A tyrosine on a target loop marks the edge of this site, beside a patch of phenylalanine, leucine and valine side chains with charged residues nearby. The target is a VapC family toxin from a Gemmatimonadota type II toxin-antitoxin system, and the design is an 89-residue helical minibinder. All structures and binding effects here are computed, not measured.

Target: MSAPAIPDGDSVLFDSVAFAYFLDPNPAYYLRAEELFGRIAAGRITGISSTLVLTELLVPYYQRGGGNAPALSATVRSYPKLEWVEVGASIAERAARLRATYNLRTPDAVHVATGLERHAGWFVTNDPRLRRVEREGIRVWLFDELAIPPT

Starting binder: QAFFDDPDRVNEVFDRLIGLGKRGDLGEKVSRLLFLLFGLDGNDPATVKARIKKIKSILKDVKKRAEELFKSTAEDVEAAEEFLAELEQ

Modelled complex:
């Protein structure tokens, strides 16, 4: 019936999709995101995200005049126990190799490079093309594959 | 959706709640609250109403816990409660 959950004790890379789903009242994806974020706050899994996520999330808010963008940025950045990783030279160079090897778009390559740099065991996303990177030693789960938590 | 049409008010309420969330064991509840508040933006009235009910429950818990931990007023929660009352109108 339900698929196995990501094990406690593991580290999980999130791109902007997880945050978007956590903000979205659509109950199917919101409940899956809420379960994962709750486990991060409890210290049951280690959450890892690139600061590039901020770029991806803030665009619509700046398009609406930008006034609410600081509040969203502060909200996202203040989430307890979530590790934010900046895009430094090492990650940028690794992303170039990943993009060349797997034919990724640059933002996806940066996310994957971030996870690999921090030794994430899992990458939760909604793009099935990203399964290509599993050869690097990170496992990819799609949100559609995660069990919907009981309410 | 008057709440999100006043960015200064949104930023003030969110800054106060974030500050509260750094104290004691409130961080998770406050963060969930803030994400739920942003989730109100642009949604249909039935979804907004259901979400506000959940937000009020969490705010009540946060206020109660803050009073237990700090013996101080929960002014930051009260600011958020005032904004929620505006959304219900």

Each mutant is built on and compared with the template, meaning the best design so far. Residues belong to the binder unless marked as the target's.

Introducing methionine in place of Phe35 decreases predicted affinity. From helix 2, the ring nestles among target Phe19, Phe22, Leu23, Thr75, Val76 and Tyr79. The mutant has no reliable bound model, perhaps because a flexible chain fills this patch less well.

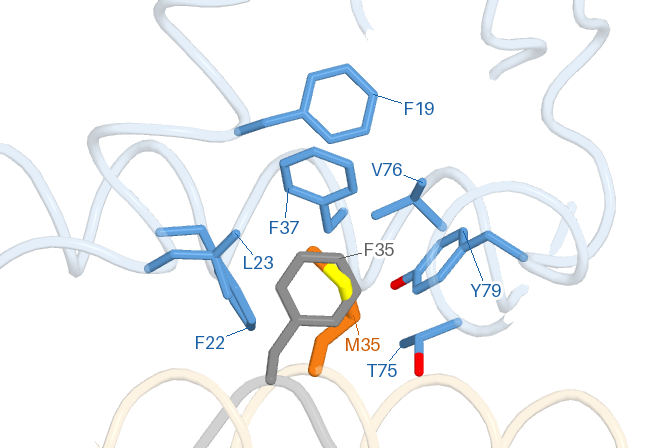
Methionine (orange) in place of Phe35 (gray), with target residues including Phe19, Phe22 and Tyr79 (blue). Here and below, any dashes link polar atoms that lie close in one sampled model; the text follows the consensus of the predictions, so the two can differ.

With proline in place of Val10, threonine in place of Ser31 and arginine in place of Leu36, predicted binding deteriorates sharply. Val10 only grazes the target, while Ser31 and Leu36 meet target Tyr79 and Tyr30. No convincing complex emerges; proline may disrupt helix 1, but any of these mutations could contribute.

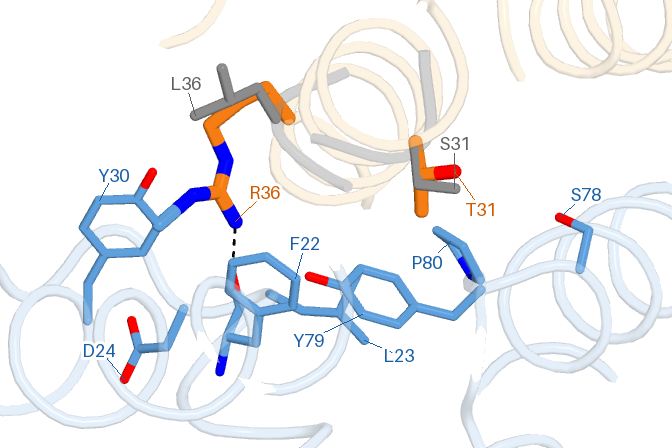
Threonine in place of Ser31 and arginine in place of Leu36, with target Tyr30 and Tyr79.

Leucine in place of Ser31 is expected to weaken binding greatly. The small serine lies against target Tyr79, and the mutant cannot be placed reliably, suggesting little room for bulk.

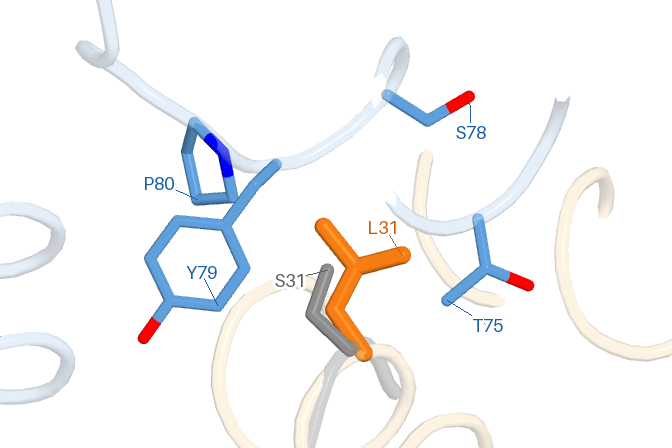
Leucine in place of Ser31, with target Ser78 and Tyr79.

Introducing leucine in place of Phe4, lysine in place of Ile18 and asparagine in place of Glu28 greatly decreases predicted affinity. The originals contact target Asn68, Ala74 and Ala41, respectively. The new arrangement is uncertain, though a charge at the nonpolar Ile18 contact is a plausible liability.

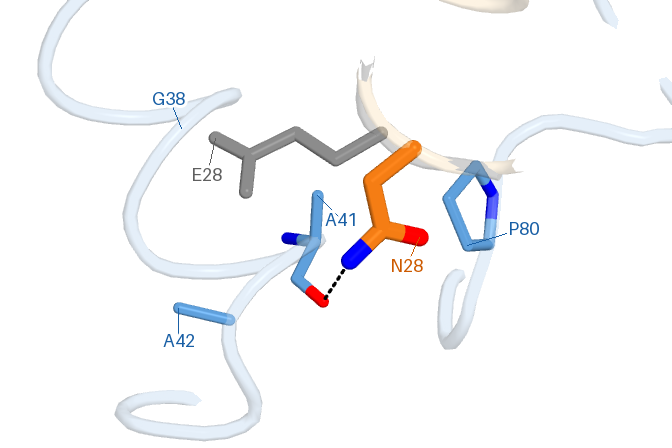
Asparagine in place of Glu28, with target Gly38 and Ala41.

With tyrosine in place of Pro7, methionine in place of Arg32 and valine in place of Phe35, modelled binding falls steeply. Pro7 rests on target Gly67, and Arg32 pairs with target Glu34. Removing both that charge and the ring at 35 may be why no dependable complex appears.

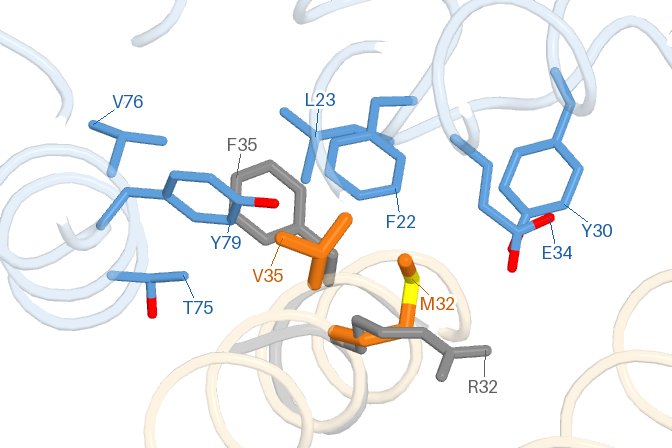
Valine in place of Phe35 and methionine in place of Arg32, with target Phe22 and Glu34.

Leucine in place of Phe4, isoleucine in place of Phe14 and methionine in place of Leu34 are expected to improve binding greatly. Leu4 keeps a backbone hydrogen bond to target Asn68 and now packs against it, as does Pro7. Ile14 stays on target Ala71 and Met34 on target Thr75, which Phe38 now reaches too. The surfaces may settle together better, though the credit cannot be divided. This becomes the template.

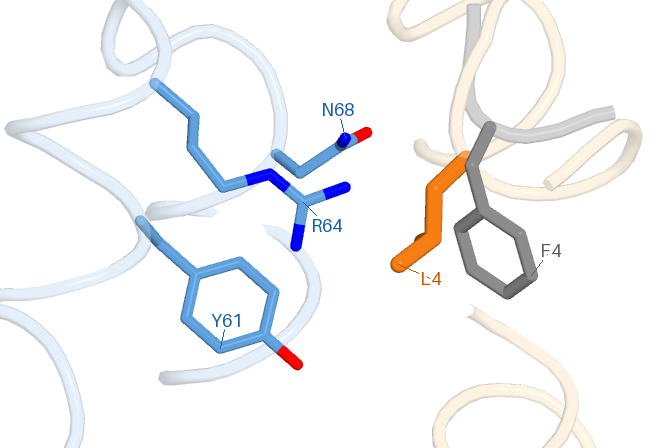
Leucine in place of Phe4, with target Tyr61, Arg64 and Asn68.

Introducing tyrosine in place of Phe35, aspartate in place of Lys49 and isoleucine in place of Val62 greatly decreases predicted affinity. Only Phe35 has steady target contacts; the others sit in helix 3. Without a trustworthy bound model, the cause stays open.

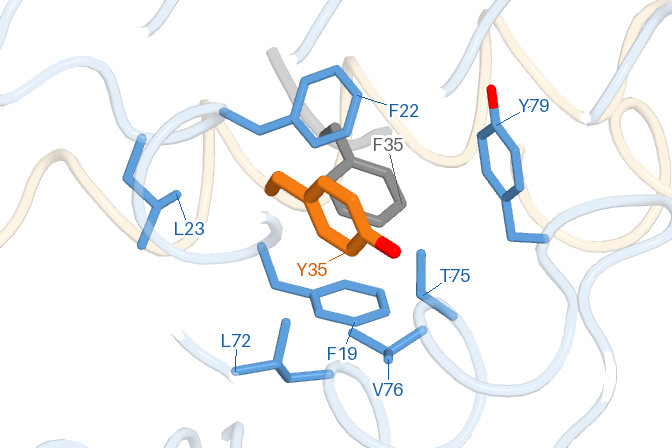
Tyrosine in place of Phe35, with target Phe19, Phe22 and Leu23.

With lysine in place of Arg23, asparagine in place of Arg32 and tyrosine in place of Phe35, predicted binding deteriorates. Loop position 23 is off the interface. Asn32 gives up the salt bridge to target Glu34, Tyr35 stays in the patch but loses target Phe19, and packing on target Asn68 disappears.

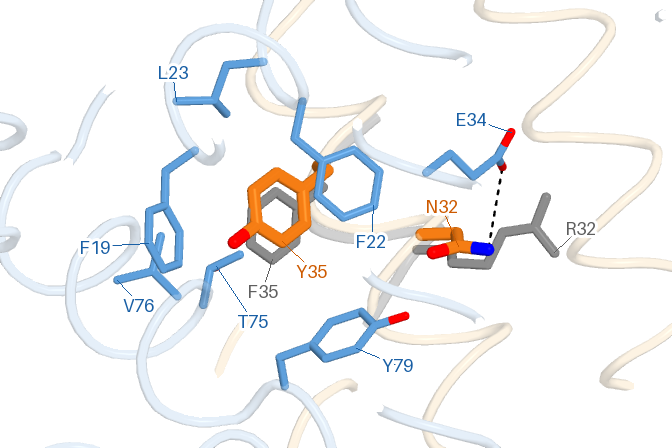
Tyrosine in place of Phe35 and asparagine in place of Arg32, with target Phe19 and Glu34.

Lysine in place of Glu28, proline in place of Phe35 and alanine in place of Arg51 are expected to weaken binding severely. No clear binding mode remains. Proline removes the ring and probably distorts helix 2, while alanine cannot reproduce Arg51's hydrogen bonds to the target backbone at Leu23 and Asp24.

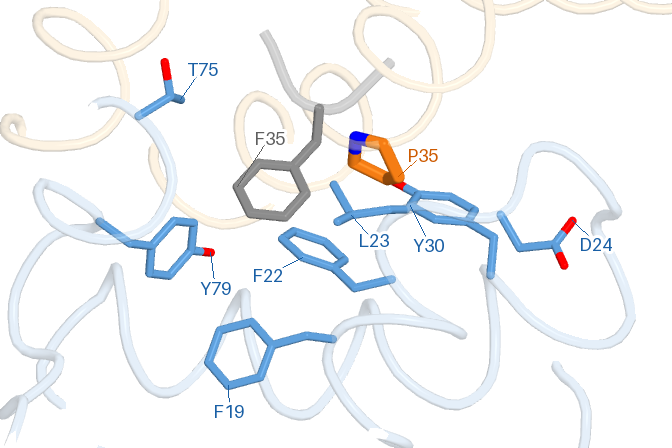
Proline in place of Phe35, with target Phe22 and Leu23.

Introducing tyrosine in place of Leu4, methionine in place of Arg51 and tyrosine in place of Lys54 greatly decreases predicted affinity. Tyr4 merely brushes target Asn68. On helix 3, Met51 keeps target Pro25 but loses the backbone bonds, and Tyr54 trades a salt bridge to target Glu34 for a hydrogen bond, adding packing on target Tyr30. Asn11's bonds also vanish, so lost polar anchoring is a likely cost.

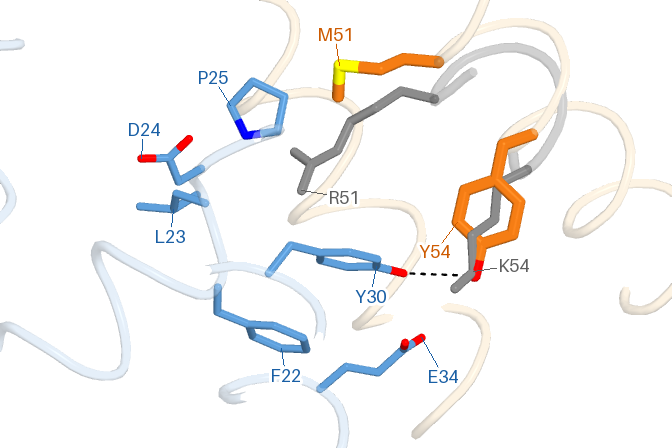
Methionine in place of Arg51 and tyrosine in place of Lys54, with target Pro25, Tyr30 and Glu34.

With asparagine in place of Arg32, tyrosine in place of Phe35 and aspartate in place of the binder's Ala74, predicted binding improves, and all are kept. Positions 32 and 35 lose the same contacts as in the earlier mutant pairing them, while Lys54 gains target Tyr30. Asp74 sits in a loop with no steady target partner, so contacts hardly explain the reversal.

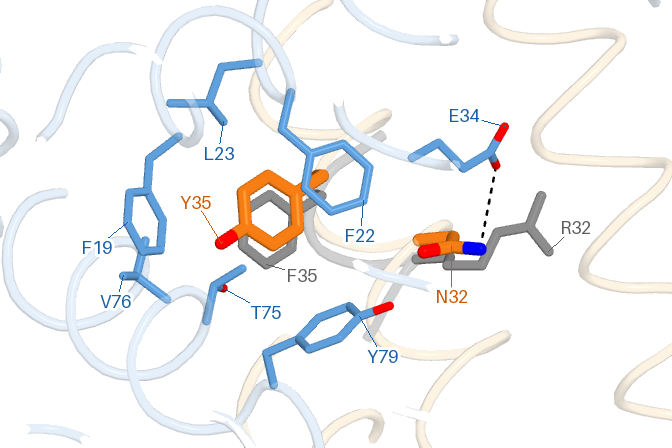
Tyrosine in place of Phe35 and asparagine in place of Arg32, with target Phe22 and Glu34.

Alanine in place of Leu69 is expected to weaken binding greatly. This helix 3 position is off the interface, yet Asn11 loses its bond to target Gly67 and Phe38 loses target Tyr61. The leucine may support the binder's fold.

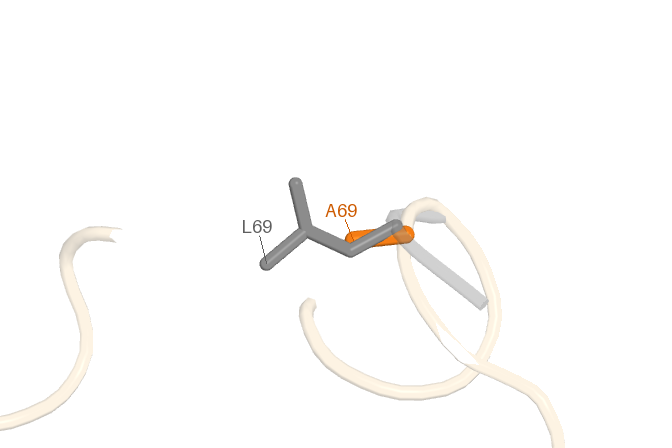
Alanine in place of Leu69, with no target residue close enough to draw.

Introducing aspartate in place of Tyr35, histidine in place of Asn43 and tyrosine in place of Arg51 greatly decreases predicted affinity. Asn43 and Arg51 both lean on target Pro25 in the template. The mutant finds no credible placement, and burying a carboxylate in the hydrophobic patch would probably be costly.

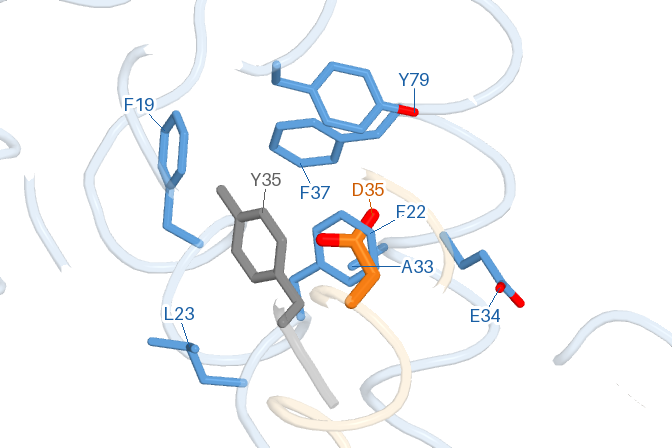
Aspartate in place of Tyr35, overlaid on the template's pose, with target Phe19, Phe22 and Tyr79.

With lysine in place of Arg23, aspartate in place of Lys49 and glycine in place of Lys71, predicted binding improves, giving a new template. None contacts the target steadily before or after, so the gain is unexplained. Overall charge or loop flexibility might matter.

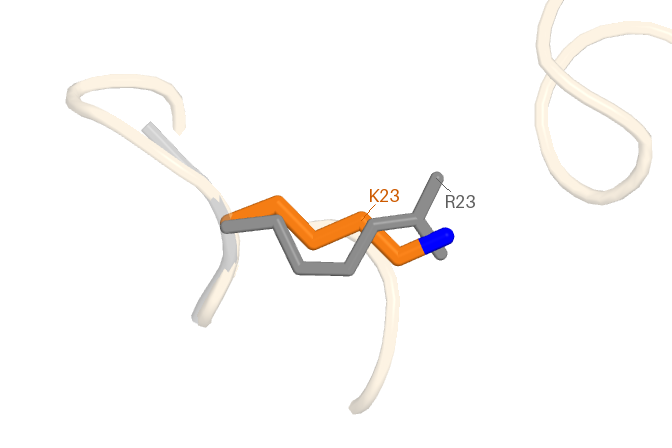
Lysine in place of Arg23, with no target residue close enough to draw.

Leucine in place of Met34, phenylalanine in place of Tyr35 and lysine in place of Arg51 are expected to weaken binding greatly. Leu34 keeps target Thr75, and Phe35 regains target Phe19. Lys51 bonds to the target backbone at Leu23 instead of Asp24 and leaves target Pro25, while Leu4 and Pro7 release target Asn68. These losses may outweigh the gains, which include Asp41 pairing with target Arg64.

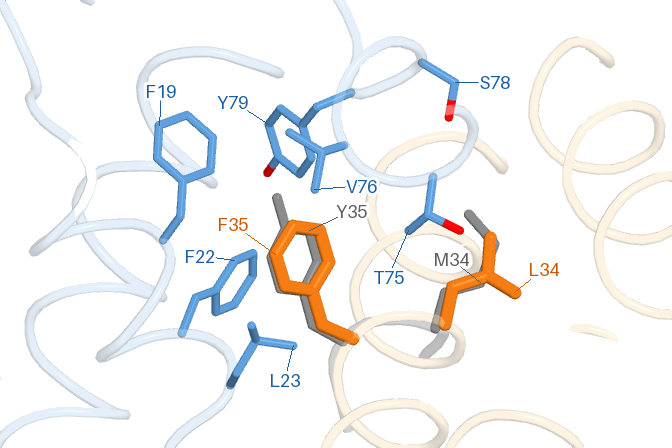
Phenylalanine in place of Tyr35 and leucine in place of Met34, with target Phe19 and Thr75.

Introducing tyrosine in place of Ile14 decreases predicted affinity. Both rest on target Ala71, but Asn11 loses its hydrogen bond there, and Asn32 loses one to target Glu34. The larger ring may nudge helix 1 out of position.

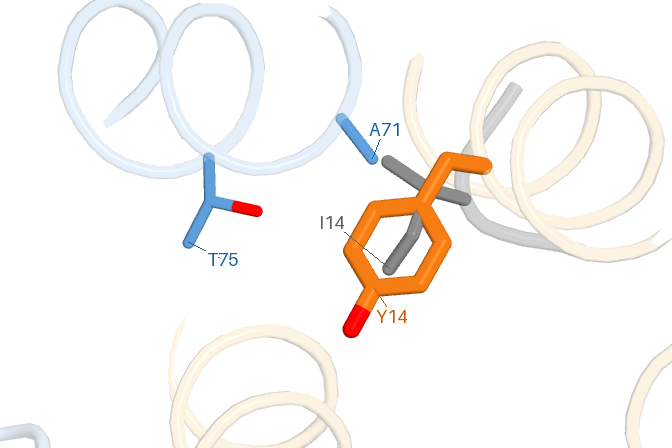
Tyrosine in place of Ile14, with target Ala71 and Thr75.

With aspartate in place of Leu4, predicted binding holds about steady, and the template keeps leucine. The loop's hydrogen bond and packing with target Asn68 fade to a light touch, suggesting that they are dispensable here.

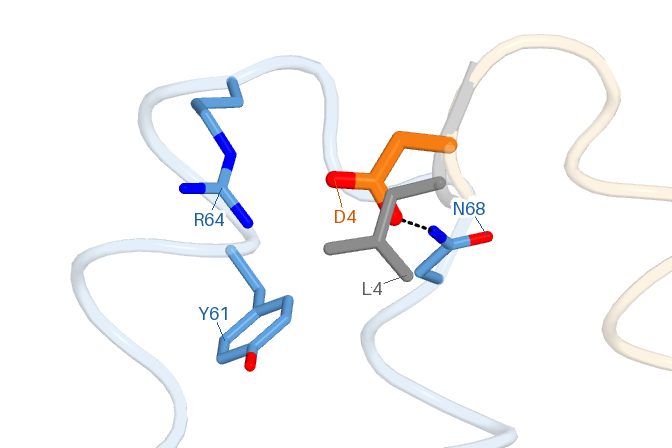
Aspartate in place of Leu4, with target Arg64 and Asn68.

Methionine in place of Phe38 is expected to improve binding, and it is carried forward. This helix 2 residue still covers target Ala71, Leu72 and Thr75, drops target Leu23, and exchanges packing on target Tyr61 for a backbone hydrogen bond. Nearby, Asp41 gains contact with that tyrosine and a salt bridge to target Arg64, perhaps because the slimmer side chain lets the loop approach.

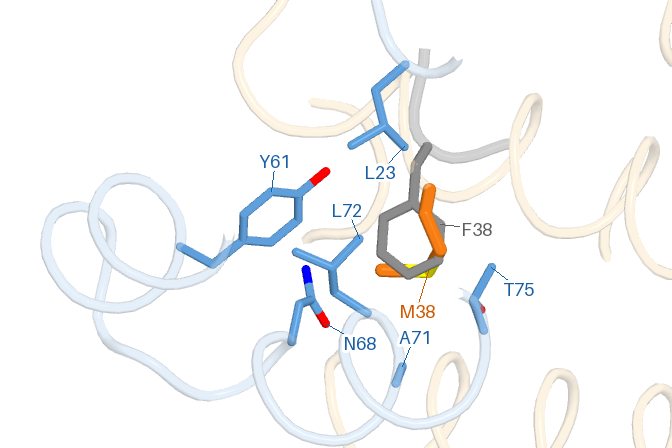
Methionine in place of Phe38, with target Tyr61, Leu72 and Thr75.

Introducing glutamate in place of Asp41 decreases predicted affinity. The salt bridge to target Arg64 survives, but packing on target Tyr61 and a hydrogen bond to target Asn68 do not. Length apparently matters even when charge is conserved.

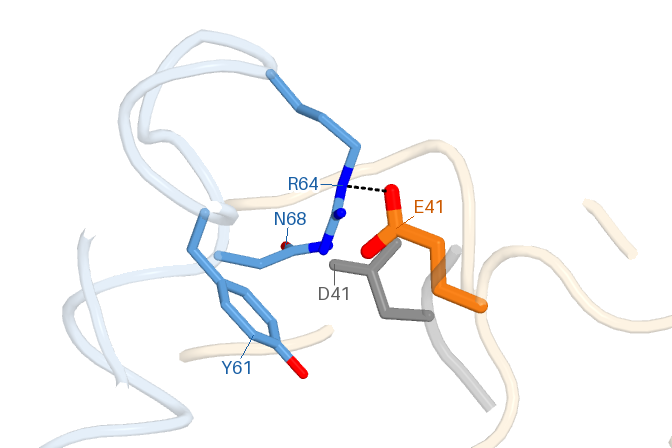
Glutamate in place of Asp41, with target Tyr61, Arg64 and Asn68.

The best design overall is the template carrying Met38, which has a confidently modelled interface and is predicted to bind far better than the start. It also inherits Leu4, Ile14, Lys23, Asn32, Met34, Tyr35, Asp49, Gly71 and Asp74.

Final binder: QAFLDDPDRVNEVIDRLIGLGKKGDLGEKVSNLMYLLMGLDGNDPATVDARIKKIKSILKDVKKRAEELFGSTDEDVEAAEEFLAELEQ

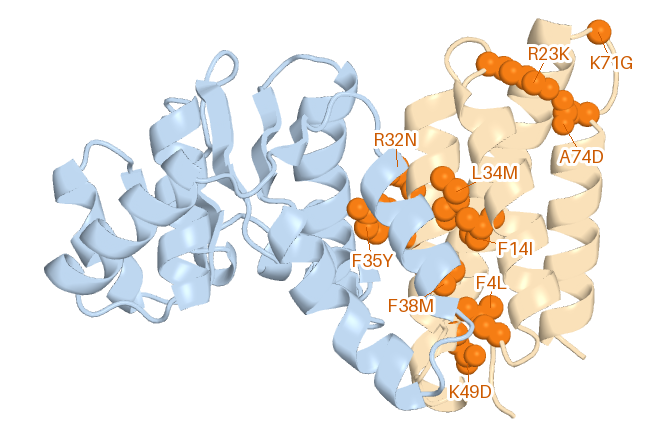
The final complex, with the target pale blue, the binder pale orange and side chains that differ from the start as orange spheres.

For this target, the predictions favor an aromatic ring at binder position 35, seated in the patch around target Phe22 and Leu23. Around it they favor a small residue at 31, flexible methionine at 38, and isoleucine over tyrosine at 14; methionine at 34 is supported only in combination. The polar edge appears best served by a short acid at 41 facing target Arg64, Asn11 and Arg51 bonding to the target backbone, and Lys54 pairing with target Glu34. The predictions argue against nonaromatic residues at 35, bulk at 31, a longer acid at 41, and trimming Leu69, even though it has no steady contact with the target.